Substitutions at the interface between a nanobody and a Herbaspirillum DUF1566 protein

The target is a DUF1566 domain-containing protein from Herbaspirillum, with this sequence: MQTETTIEACGAKLTVSTEALFKAWLQQQFAPAVPVTHFGLPALAEGEVYAGVILTEDGRPSHHLVLLPGESEDINHADAIEWAKSISGELPTRNEQSLLFANAKKHFEQRAYWSQELHSEDGWAWCQYFSDGYQGYDRTSHALRARAVRRLPI

The binder is a 120-residue nanobody, which starts as: QVQLQESGGGLVQAGGSLRLSCAASGSILSIYNVDWDRQAPGKQRELVATISLKEPDKYADSVKGRFTISRDNAKNTVYLQMNSLKPEDTAVYYCNAYPPFESVPFSDYWGQGTQVTVSS

Co-folded model of the target and the binder:
């Protein structure tokens, strides 16, 4: 295996350690620079759960979805949004909740959890029931459970 | 066209009990979520209790252990049993019914309310 790699682009050459180049390229693709634990996968902090890749509407990768540790058990929608920010995350979208149900269901109570998404009618927001994955809505003044995610762009 | 009607309010001494009813003109209460809200004079409307199809019953902290929400599908009626009433429970009580599923057009239903007055 070569220990060095020479890259040529736009008339420039760069010679570096093959391992260093690979690590640097991975970090730049997944800014901010976060150590990776596996080839092509993001590094996870303690208590985080990898939930998979969210796709754009045209089928391209959008981001890695990571479930953050911690939960709020009894929180209205506006406070849930602020709570998620306080732990450096966000409430999931409905698509993200579907992925969480598919890949991380065991990390949820069989209860309703807020999505970040508001309904088109004022005073309502979307939620997902983790008992069966059904997506409904509730009054934003009601208290549901909440969990937060972070996103790593691809 | 669905109409909700609350009943069962009135004057009661502290420590007493009342049972509120929310009846619908259509058979929607067997498949809808139903809230009881209340509004005291000069205060914002607040959630009291919720009965839903997919979640456990929920109660405001101020009423837990004293109030019980229930549903009788045969009578198309939701009840709020209010025990150990306190003067601070004095308010107009409203029922609100809304589907747990997307509806077009979106609709939820409110009753006109029933007065509960708890005397000391």
């Amino acid at each position: 295996m070569q220990t060095e790699t020479t890259i040529e682009a736009c008339g420039a050459k760069l010679t570096v350690s093959t391992e260093a180049l690979f690590k640097a390229w991975l970090q730049q693709q997944f800014a901010p620079a976060v150590p990776v634990t596996h080839f092509g996968l993001p590094a996870l902090a303690e208590g985080e759960v990898y939930a998979g890749v969210i796709l754009t509407e045209d089928g391209r990768p959008s981001h890695h979805l990571v479930l953050l540790p911690g939960e709020s058990e009894d929180i209205n929608h506006a406070d849930a949004i602020e709570w998620a920010k306080s732990i450096s995350g966000e409430l999931p979208t409905r698509n993200e909740q579907s992925l969480l149900f598919a890949n991380a269901k065991k990390h949820f109570e069989q209860r309703a959890y807020w999505s970040q998404e508001l309904h088109s009618e004022d005073g309502w927001a979307w939620c997902q029931y983790f008992s069966d994955g059904y997506q409904g809505y509730d009054r934003t003044s009601h208290a549901l459970r909440a969990r937060a995610v972070r996103r790593l762009p691809i | 066209q669905v109409q909700l009607q609350e009943s069962g309010g009135g004057l009661v001494q502290a420590g007493g009990s009342l049972r509120l009813s929310c009846a619908a003109s259509g058979s929607i209460l067997s498949i809808y979520n139903v809230d009881w809200d209340r509004q005291a004079p000069g205060k914002q409307r607040e959630l009291v209790a919720t009965i839903s199809l997919k979640e456990p019953d929920k109660y405001a902290d101020s009423v837990k252990g004293r109030f019980t929400i229930s549903r009788d599908n045969a009578k198309n009626t939701v009840y709020l049993q209010m025990n150990s009433l306190k003067p601070e429970d004095t308010a107009v009580y409203y029922c609100n019914a809304y589907p747990p599923f997307e509806s077009v057009p979106f609709s939820d239903y409110w009753g006109q309310g029933t007065q509960v007055t708890v005397s000391s």

Numbering is sequential along each chain and follows no antibody scheme. The target's site consists mainly of strands and loops. The strands present aromatic residues (Trp124, Trp126, Tyr129, Tyr137) alongside charged ones (Asp74, Asp138, Arg139), while the loops supply Arg111, His119, Glu121, Asp132 and His142, and a helix adds Arg94.

All structures and outcomes here are computed predictions, with no affinity measurements behind them. Each step alters the nanobody in the best design so far and is compared with that design. Substituted residues are thus always the nanobody's, and their contact partners the target's.

1. E55Y replaces a CDR2 glutamate that rests against Arg111 and Ala112 and hydrogen-bonds to the Ala112 backbone. The substitution is predicted to destabilize the complex severely. The variant cannot be placed reliably on the target, so its contacts are unknown. A bulky, neutral ring may fit poorly where a flexible acid lay beside an arginine.

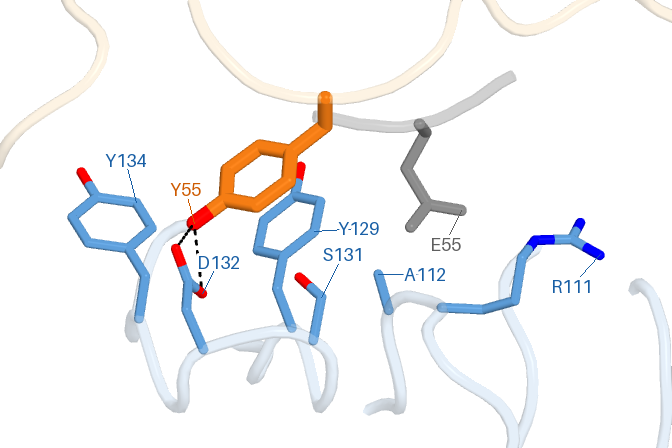
E55Y near target Arg111 and Ala112, with the old side chain in gray, the new one in orange and target residues in blue. Here and below, any dashes link polar atoms that lie close in one sampled model; the description keeps to bonds found in a majority of the models.

2. K54W/P100F/F106Y alters Lys54, which contacts Tyr129 and Tyr134 and forms a salt bridge with Asp132; Pro100, which grazes Tyr134 and Gly136; and Phe106, which sits among His119, Glu121, Trp124 and Tyr137. The variant's modelled grip loosens greatly. No dependable binding geometry emerges. Lost charge pairing and added bulk are plausible causes, but the three substitutions cannot be separated.

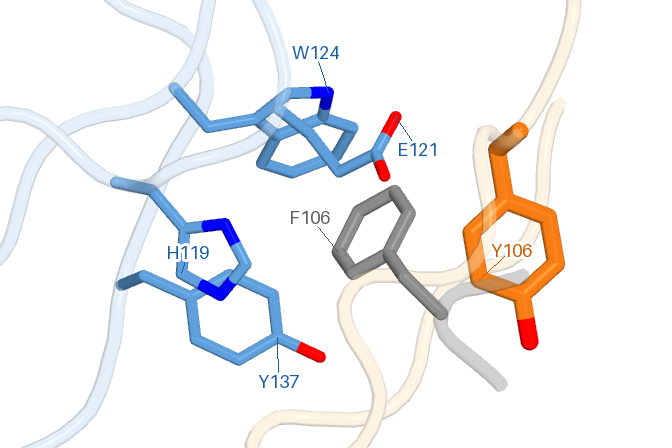
F106Y, laid onto the earlier design's pose, with target His119, Glu121, Trp124 and Tyr137.

3. S52Y enlarges a CDR2 serine that has no lasting contact with the target. Predicted binding improves greatly, and the substitution is carried forward. Tyr52 lies against Asp138 and hydrogen-bonds to both Asp138 and His142. The ring probably spans a gap that serine cannot, delivering a hydroxyl to two polar partners.

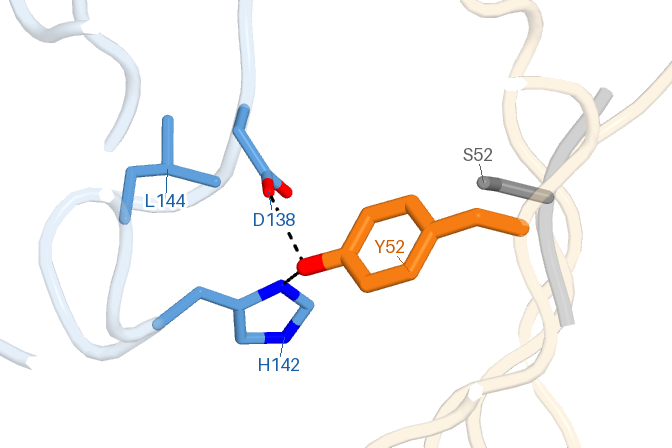
S52Y with target Asp138, His142 and Leu144.

4. K54G removes the CDR2 side chain that lies on Tyr129 and pairs with Asp132. The change destabilizes the computed complex, so Lys54 stays. Gly54 makes no persistent contact. The loss of both interactions is the likely cost, perhaps compounded by a more flexible backbone.

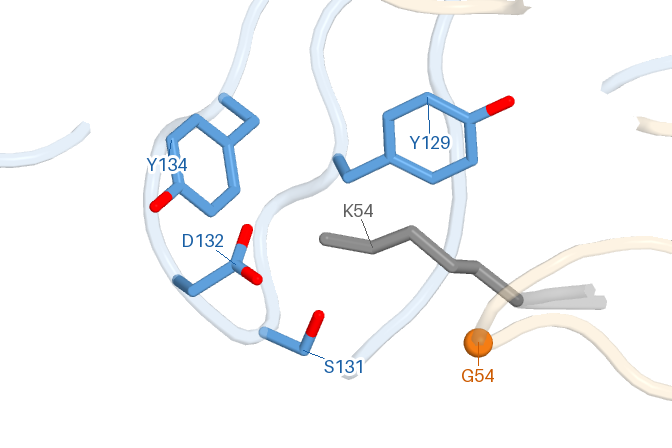
K54G with target Tyr129, Ser131, Asp132 and Tyr134.

5. D35R/N96D/Y98V changes three residues facing one patch. Asp35 in CDR1 forms a salt bridge with Arg139 and a hydrogen bond with His142. In CDR3, Asn96 hydrogen-bonds to Arg139, while Tyr98 contacts Trp124, Asp138 and His142, hydrogen-bonding to the last two. The predicted grip loosens sharply, and no trustworthy arrangement of the complex is found. Arg35 could repel the target's Arg139, and valine lacks tyrosine's reach and hydroxyl, though neither effect is isolated.

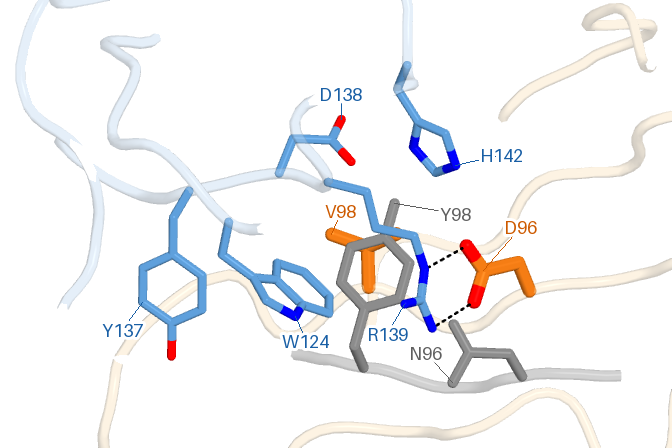
Y98V and N96D with target Trp124, Asp138, Arg139 and His142.

6. Y52F/E102R/F106L alters Tyr52, the partner of Asp138 and His142; Glu102 in CDR3, which hydrogen-bonds to His119 and touches Trp126; and Phe106, seated among His119, Glu121, Trp124 and Tyr137. Binding is expected to suffer, and the set is dropped. Phe52 only brushes its partners, whereas Leu106 retains all four. Arg102 touches Trp126 and bonds to Gln135 and, through its backbone, Tyr134, but approaches the like-charged Arg94. CDR3 backbone bonds to Tyr137 also rearrange. The missing hydroxyl and charge repulsion may both contribute.

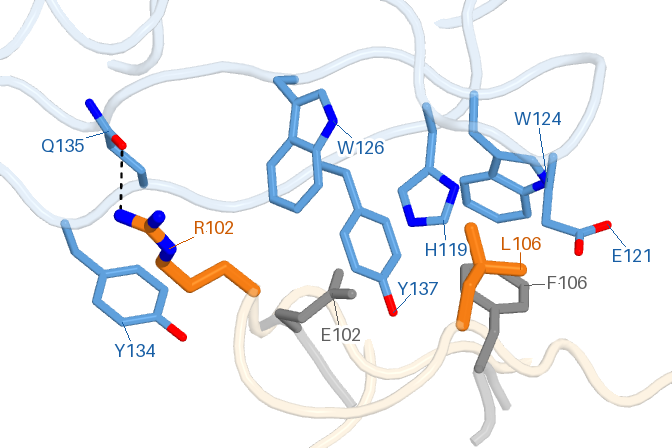
F106L and E102R with target His119, Trp124, Trp126, Gln135 and Tyr137.

7. P56F replaces a CDR2 proline that leans on Arg111. The substitution destabilizes the modelled complex and is not retained. Phe56 still meets Arg111, but the neighbouring nanobody residue Glu55 loses its packing against Ala112. Proline may therefore matter for the shape it gives the loop.

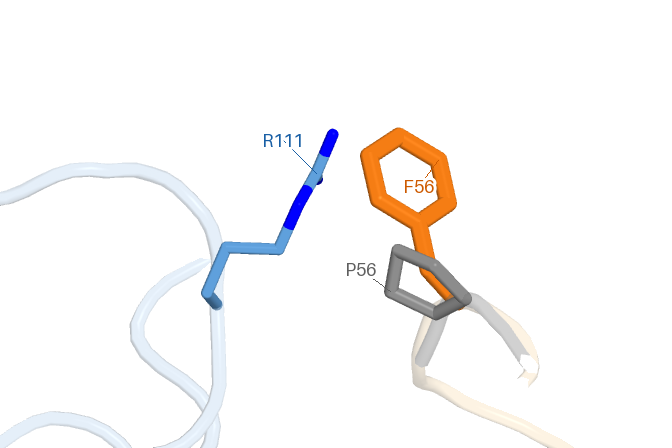
P56F beside target Arg111.

8. Y32L changes a CDR1 tyrosine with no stable target contact. The predicted grip tightens, and Leu32 joins Tyr52 in the best design so far. The leucine also lacks a steady partner, so its effect is presumably indirect. Nanobody Pro99 and Pro100 gain backbone hydrogen bonds to Tyr137, replacing one from Phe101, and Glu102 pairs backbones with Gln135. Framework Leu47 and Trp110 lose contact with His142 and Arg139, respectively. CDR3 may settle better along the target strand.

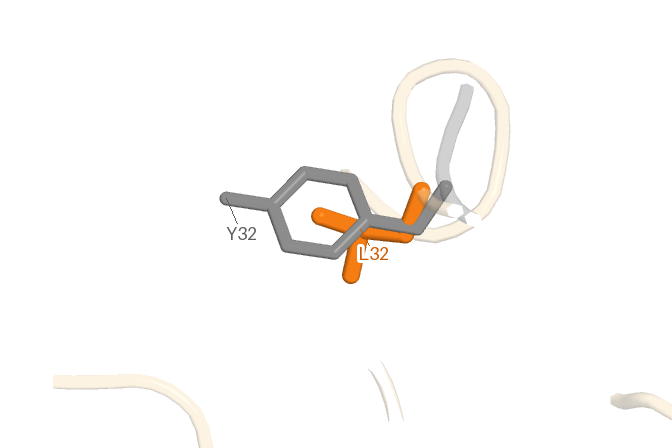
Y32L, with no target residue near enough to be drawn.

9. K54L puts a hydrophobic residue in place of the lysine that contacts Tyr129 and Asp132. Computed binding suffers, and lysine remains. Leu54 preserves the packing on Tyr129 but cannot form the salt bridge, and hydrogen bonds from nanobody Pro100 to Tyr137 and Ser103 to Tyr134 disappear. Together with K54G, this suggests that packing alone is insufficient and the positive charge matters.

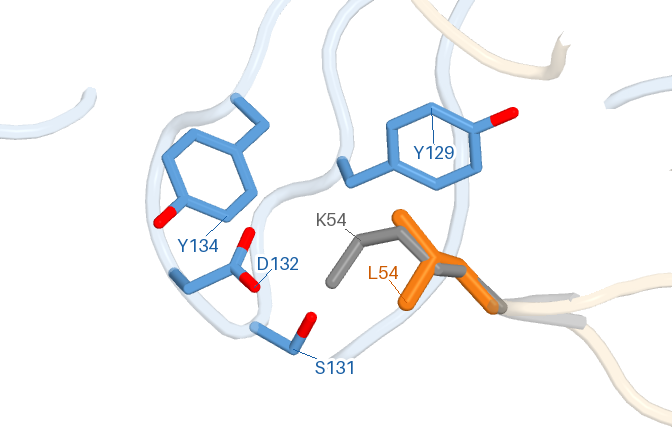
K54L with target Tyr129, Ser131, Asp132 and Tyr134.

10. P56S/F101L/F106L replaces Pro56 on Arg111, Phe101 on Tyr129 and Tyr134, and Phe106 in the patch around Trp124. The combination is predicted to destabilize the complex strongly. Ser56 scarcely reaches Arg111, Leu101 keeps only Tyr134, and Leu106 keeps its neighbours. Despite some gains elsewhere, nanobody Glu55 loses its packing on Ala112, Glu102 its backbone bond to Gln135, and Ser103 its bond to Tyr134. Poorer packing in both CDR2 and CDR3 may be responsible.

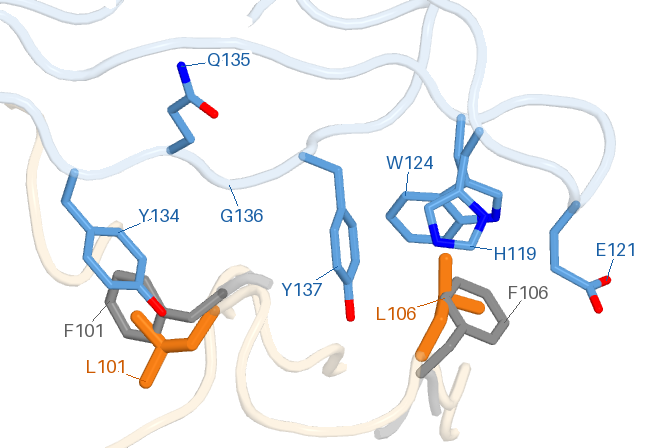
F106L and F101L with target His119, Glu121, Trp124, Tyr134 and Tyr137.

11. I28P/P99Q/S103G alters Ile28 in CDR1, which has no regular partner; Pro99, whose backbone bonds to Tyr137; and Ser103, which hydrogen-bonds to Tyr134. The modelled grip tightens, and all three substitutions are carried forward. Gln99 keeps the backbone bond, while Pro28 and Gly103 make no sustained contact. Nanobody Glu102 gains a salt bridge with Arg94, and Leu47 returns to His142. Greater freedom in CDR3 might permit the new bridge, but no single substitution can be credited.

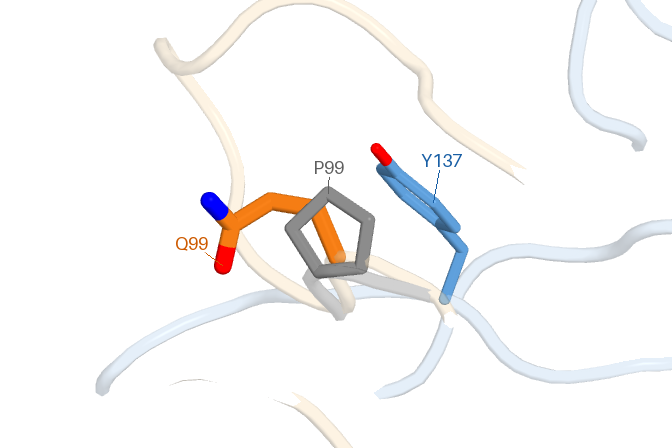
P99Q beside target Tyr137.

12. Y98D replaces the CDR3 tyrosine that lies against Trp124 and His142 and hydrogen-bonds to Asp138. Predicted binding suffers heavily. Asp98 retains only the Trp124 contact. The likely penalty comes from removing the ring and its hydrogen-bond donor, possibly worsened by placing an acid near the target's Asp138.

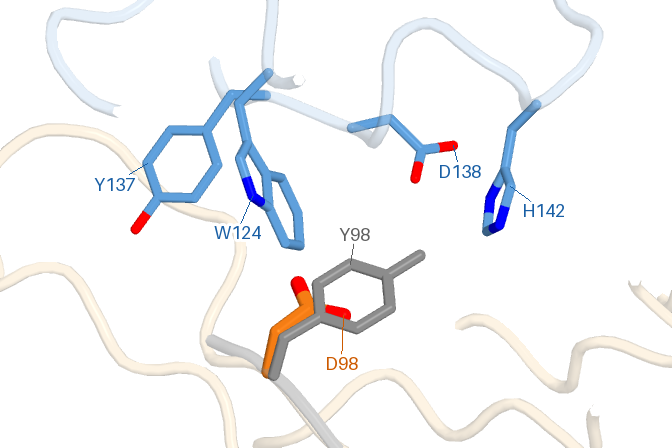
Y98D with target Trp124, Tyr137, Asp138 and His142.

13. D35Q neutralizes the aspartate that pairs with Arg139 and hydrogen-bonds to His142. This leaves the computed stability of the complex essentially unchanged, and Asp35 stays. Gln35 keeps the bond to His142 without the salt bridge. That bridge appears dispensable, perhaps because nanobody Asp108 also pairs with Arg139.

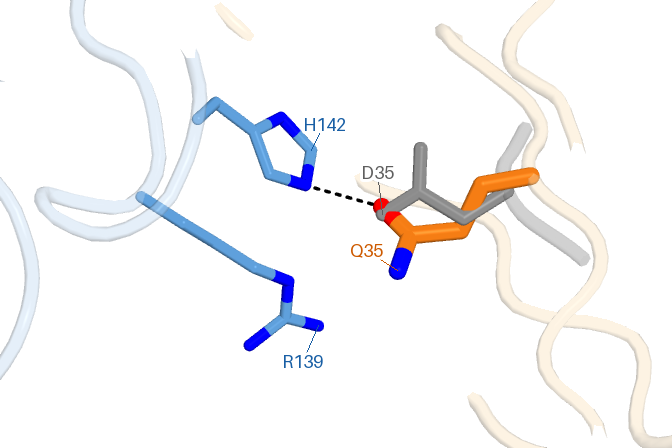
D35Q with target Arg139 and His142.

14. N96D places a charge on the CDR3 residue that hydrogen-bonds to Arg139. The predicted grip neither tightens nor loosens appreciably, so Asn96 is kept. Asp96 forms a salt bridge with Arg139. With two nanobody acids already engaging that arginine, a third may gain too little to outweigh the cost of shedding water.

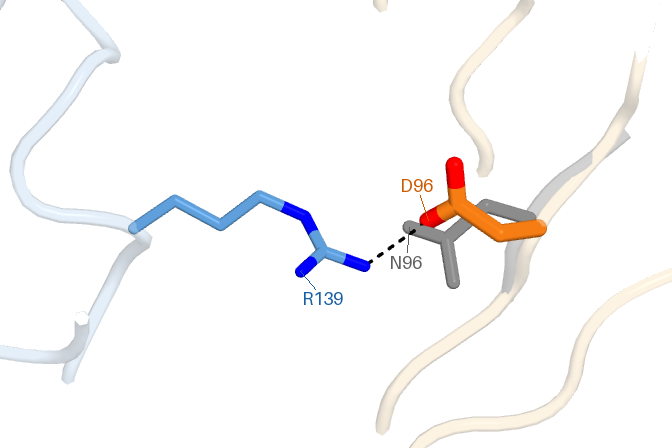
N96D beside target Arg139.

15. D108Q replaces a CDR3 aspartate that touches Trp124 and forms a salt bridge with Arg139. Modelled binding is largely unaffected, and the substitution is not adopted. Gln108 stays against Trp124. The target's Arg139 loses that bridge and its bond to nanobody Asn96, but gains a bridge to framework Asp37 and contact with Trp110. This exchange of partners probably compensates.

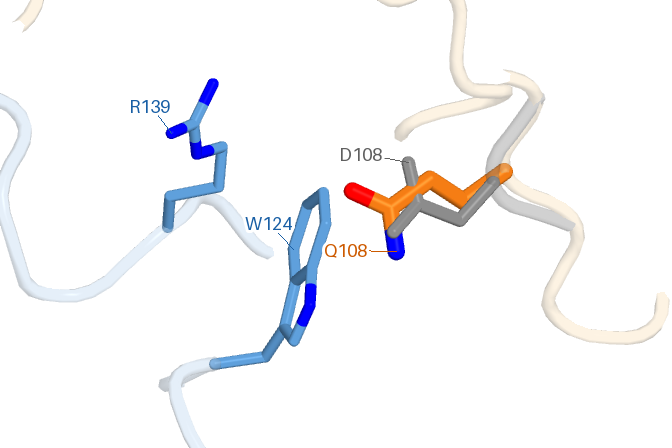
D108Q with target Trp124 and Arg139.

16. D35E/K58A/E102G alters Asp35, the partner of Arg139 and His142; Lys58, which hydrogen-bonds to the Ala143 backbone; and Glu102, which contacts Arg94, Trp126 and the Gln135 backbone. The complex is predicted to be about as stable as before, and the set is not kept. Glu35 preserves both interactions, Ala58 has none, Gly102 keeps only the backbone bond, and nanobody Leu47 leaves His142. The contacts do not explain why these losses cost so little.

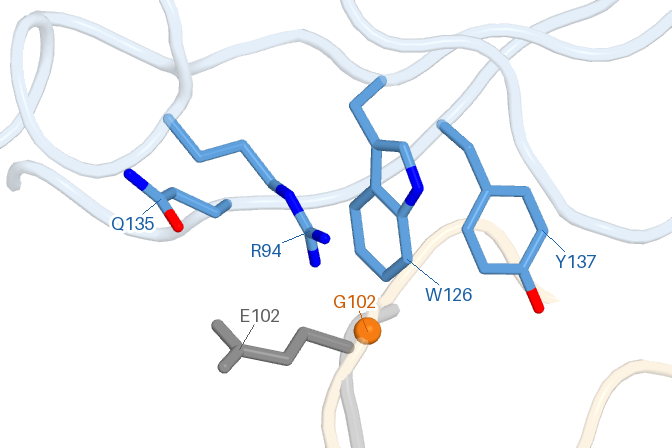
E102G with target Arg94, Trp126, Gln135 and Tyr137.

17. K58R exchanges the CDR2 lysine that bonds to the Ala143 backbone for a larger basic residue. The expected grip is much the same, and Lys58 remains. Arg58 keeps that bond, rests on Ala143 and forms a salt bridge with Asp74, but also comes near the target's Arg111. Attraction and repulsion may roughly cancel.

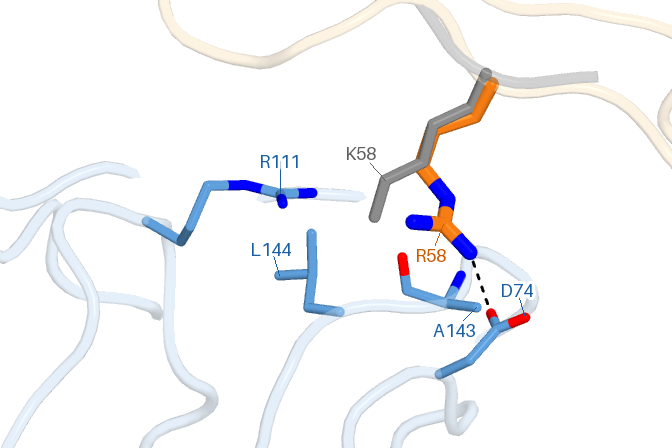
K58R with target Asp74, Arg111, Ala143 and Leu144.

18. Y52D/P56E/F106L replaces Tyr52 at Asp138 and His142, Pro56 at Arg111, and Phe106 in the Trp124 patch. Predicted binding suffers greatly. Asp52 bonds to Tyr129 instead, Glu56 forms a salt bridge with Arg111, and Leu106 holds its contacts. Target Arg139 trades nanobody Asn96 and Asp108 for Asp37, and nanobody Val104 gains a backbone bond to Tyr137. Losing Tyr52 is a plausible cause given step 3, although the other substitutions may share the blame.

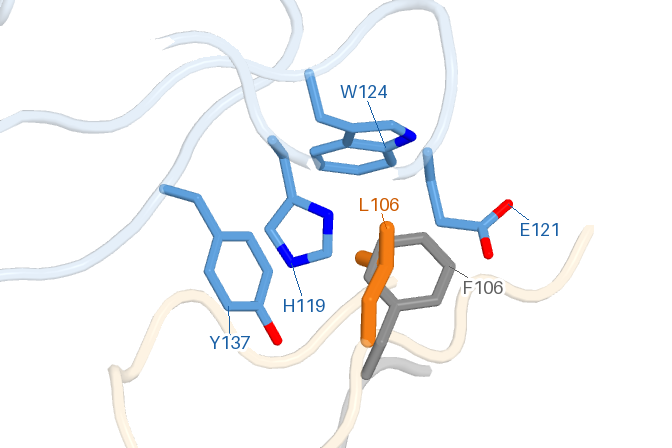
F106L with target His119, Glu121, Trp124 and Tyr137.

The best design overall is that of step 11, I28P/Y32L/S52Y/P99Q/S103G. It has a confidently modelled interface and is predicted to bind far better than the starting nanobody. Its sequence is: QVQLQESGGGLVQAGGSLRLSCAASGSPLSILNVDWDRQAPGKQRELVATIYLKEPDKYADSVKGRFTISRDNAKNTVYLQMNSLKPEDTAVYYCNAYQPFEGVPFSDYWGQGTQVTVSS

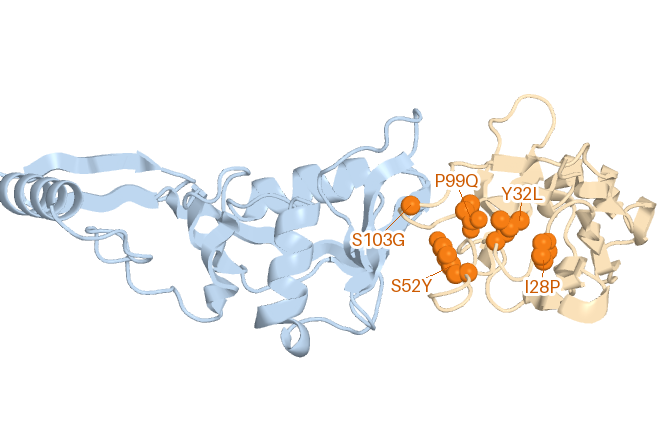
The whole final complex, with the target in pale blue, the nanobody in pale orange and side chains that differ from the start as orange spheres.

The predictions favor a binder with tyrosines at positions 52 and 98, where a ring bearing a hydroxyl can both pack and hydrogen-bond around the target's Asp138 and His142. In CDR2 they also favor Lys54 opposite Asp132, and Glu55 and Pro56 against Arg111. CDR3 appears best placed when its backbone bonds to the target's Gln135 and Tyr137, an arrangement that accompanies Leu32 and persists with Pro28, Gln99 and Gly103, which are supported only as a group. Phenylalanine is the safer choice at 106, since every variant replacing it fares worse, although none changes it alone.

The predictions are more tolerant around the target's Arg139, where single polar exchanges at binder positions 35, 96 and 108 make little difference, as does arginine at 58. An added salt bridge alone is therefore no assurance of stronger predicted binding. The changes they disfavor are large aromatic residues at 55 or 56, loss of the positive charge at 54, and a short acid in place of Tyr98 and probably Tyr52.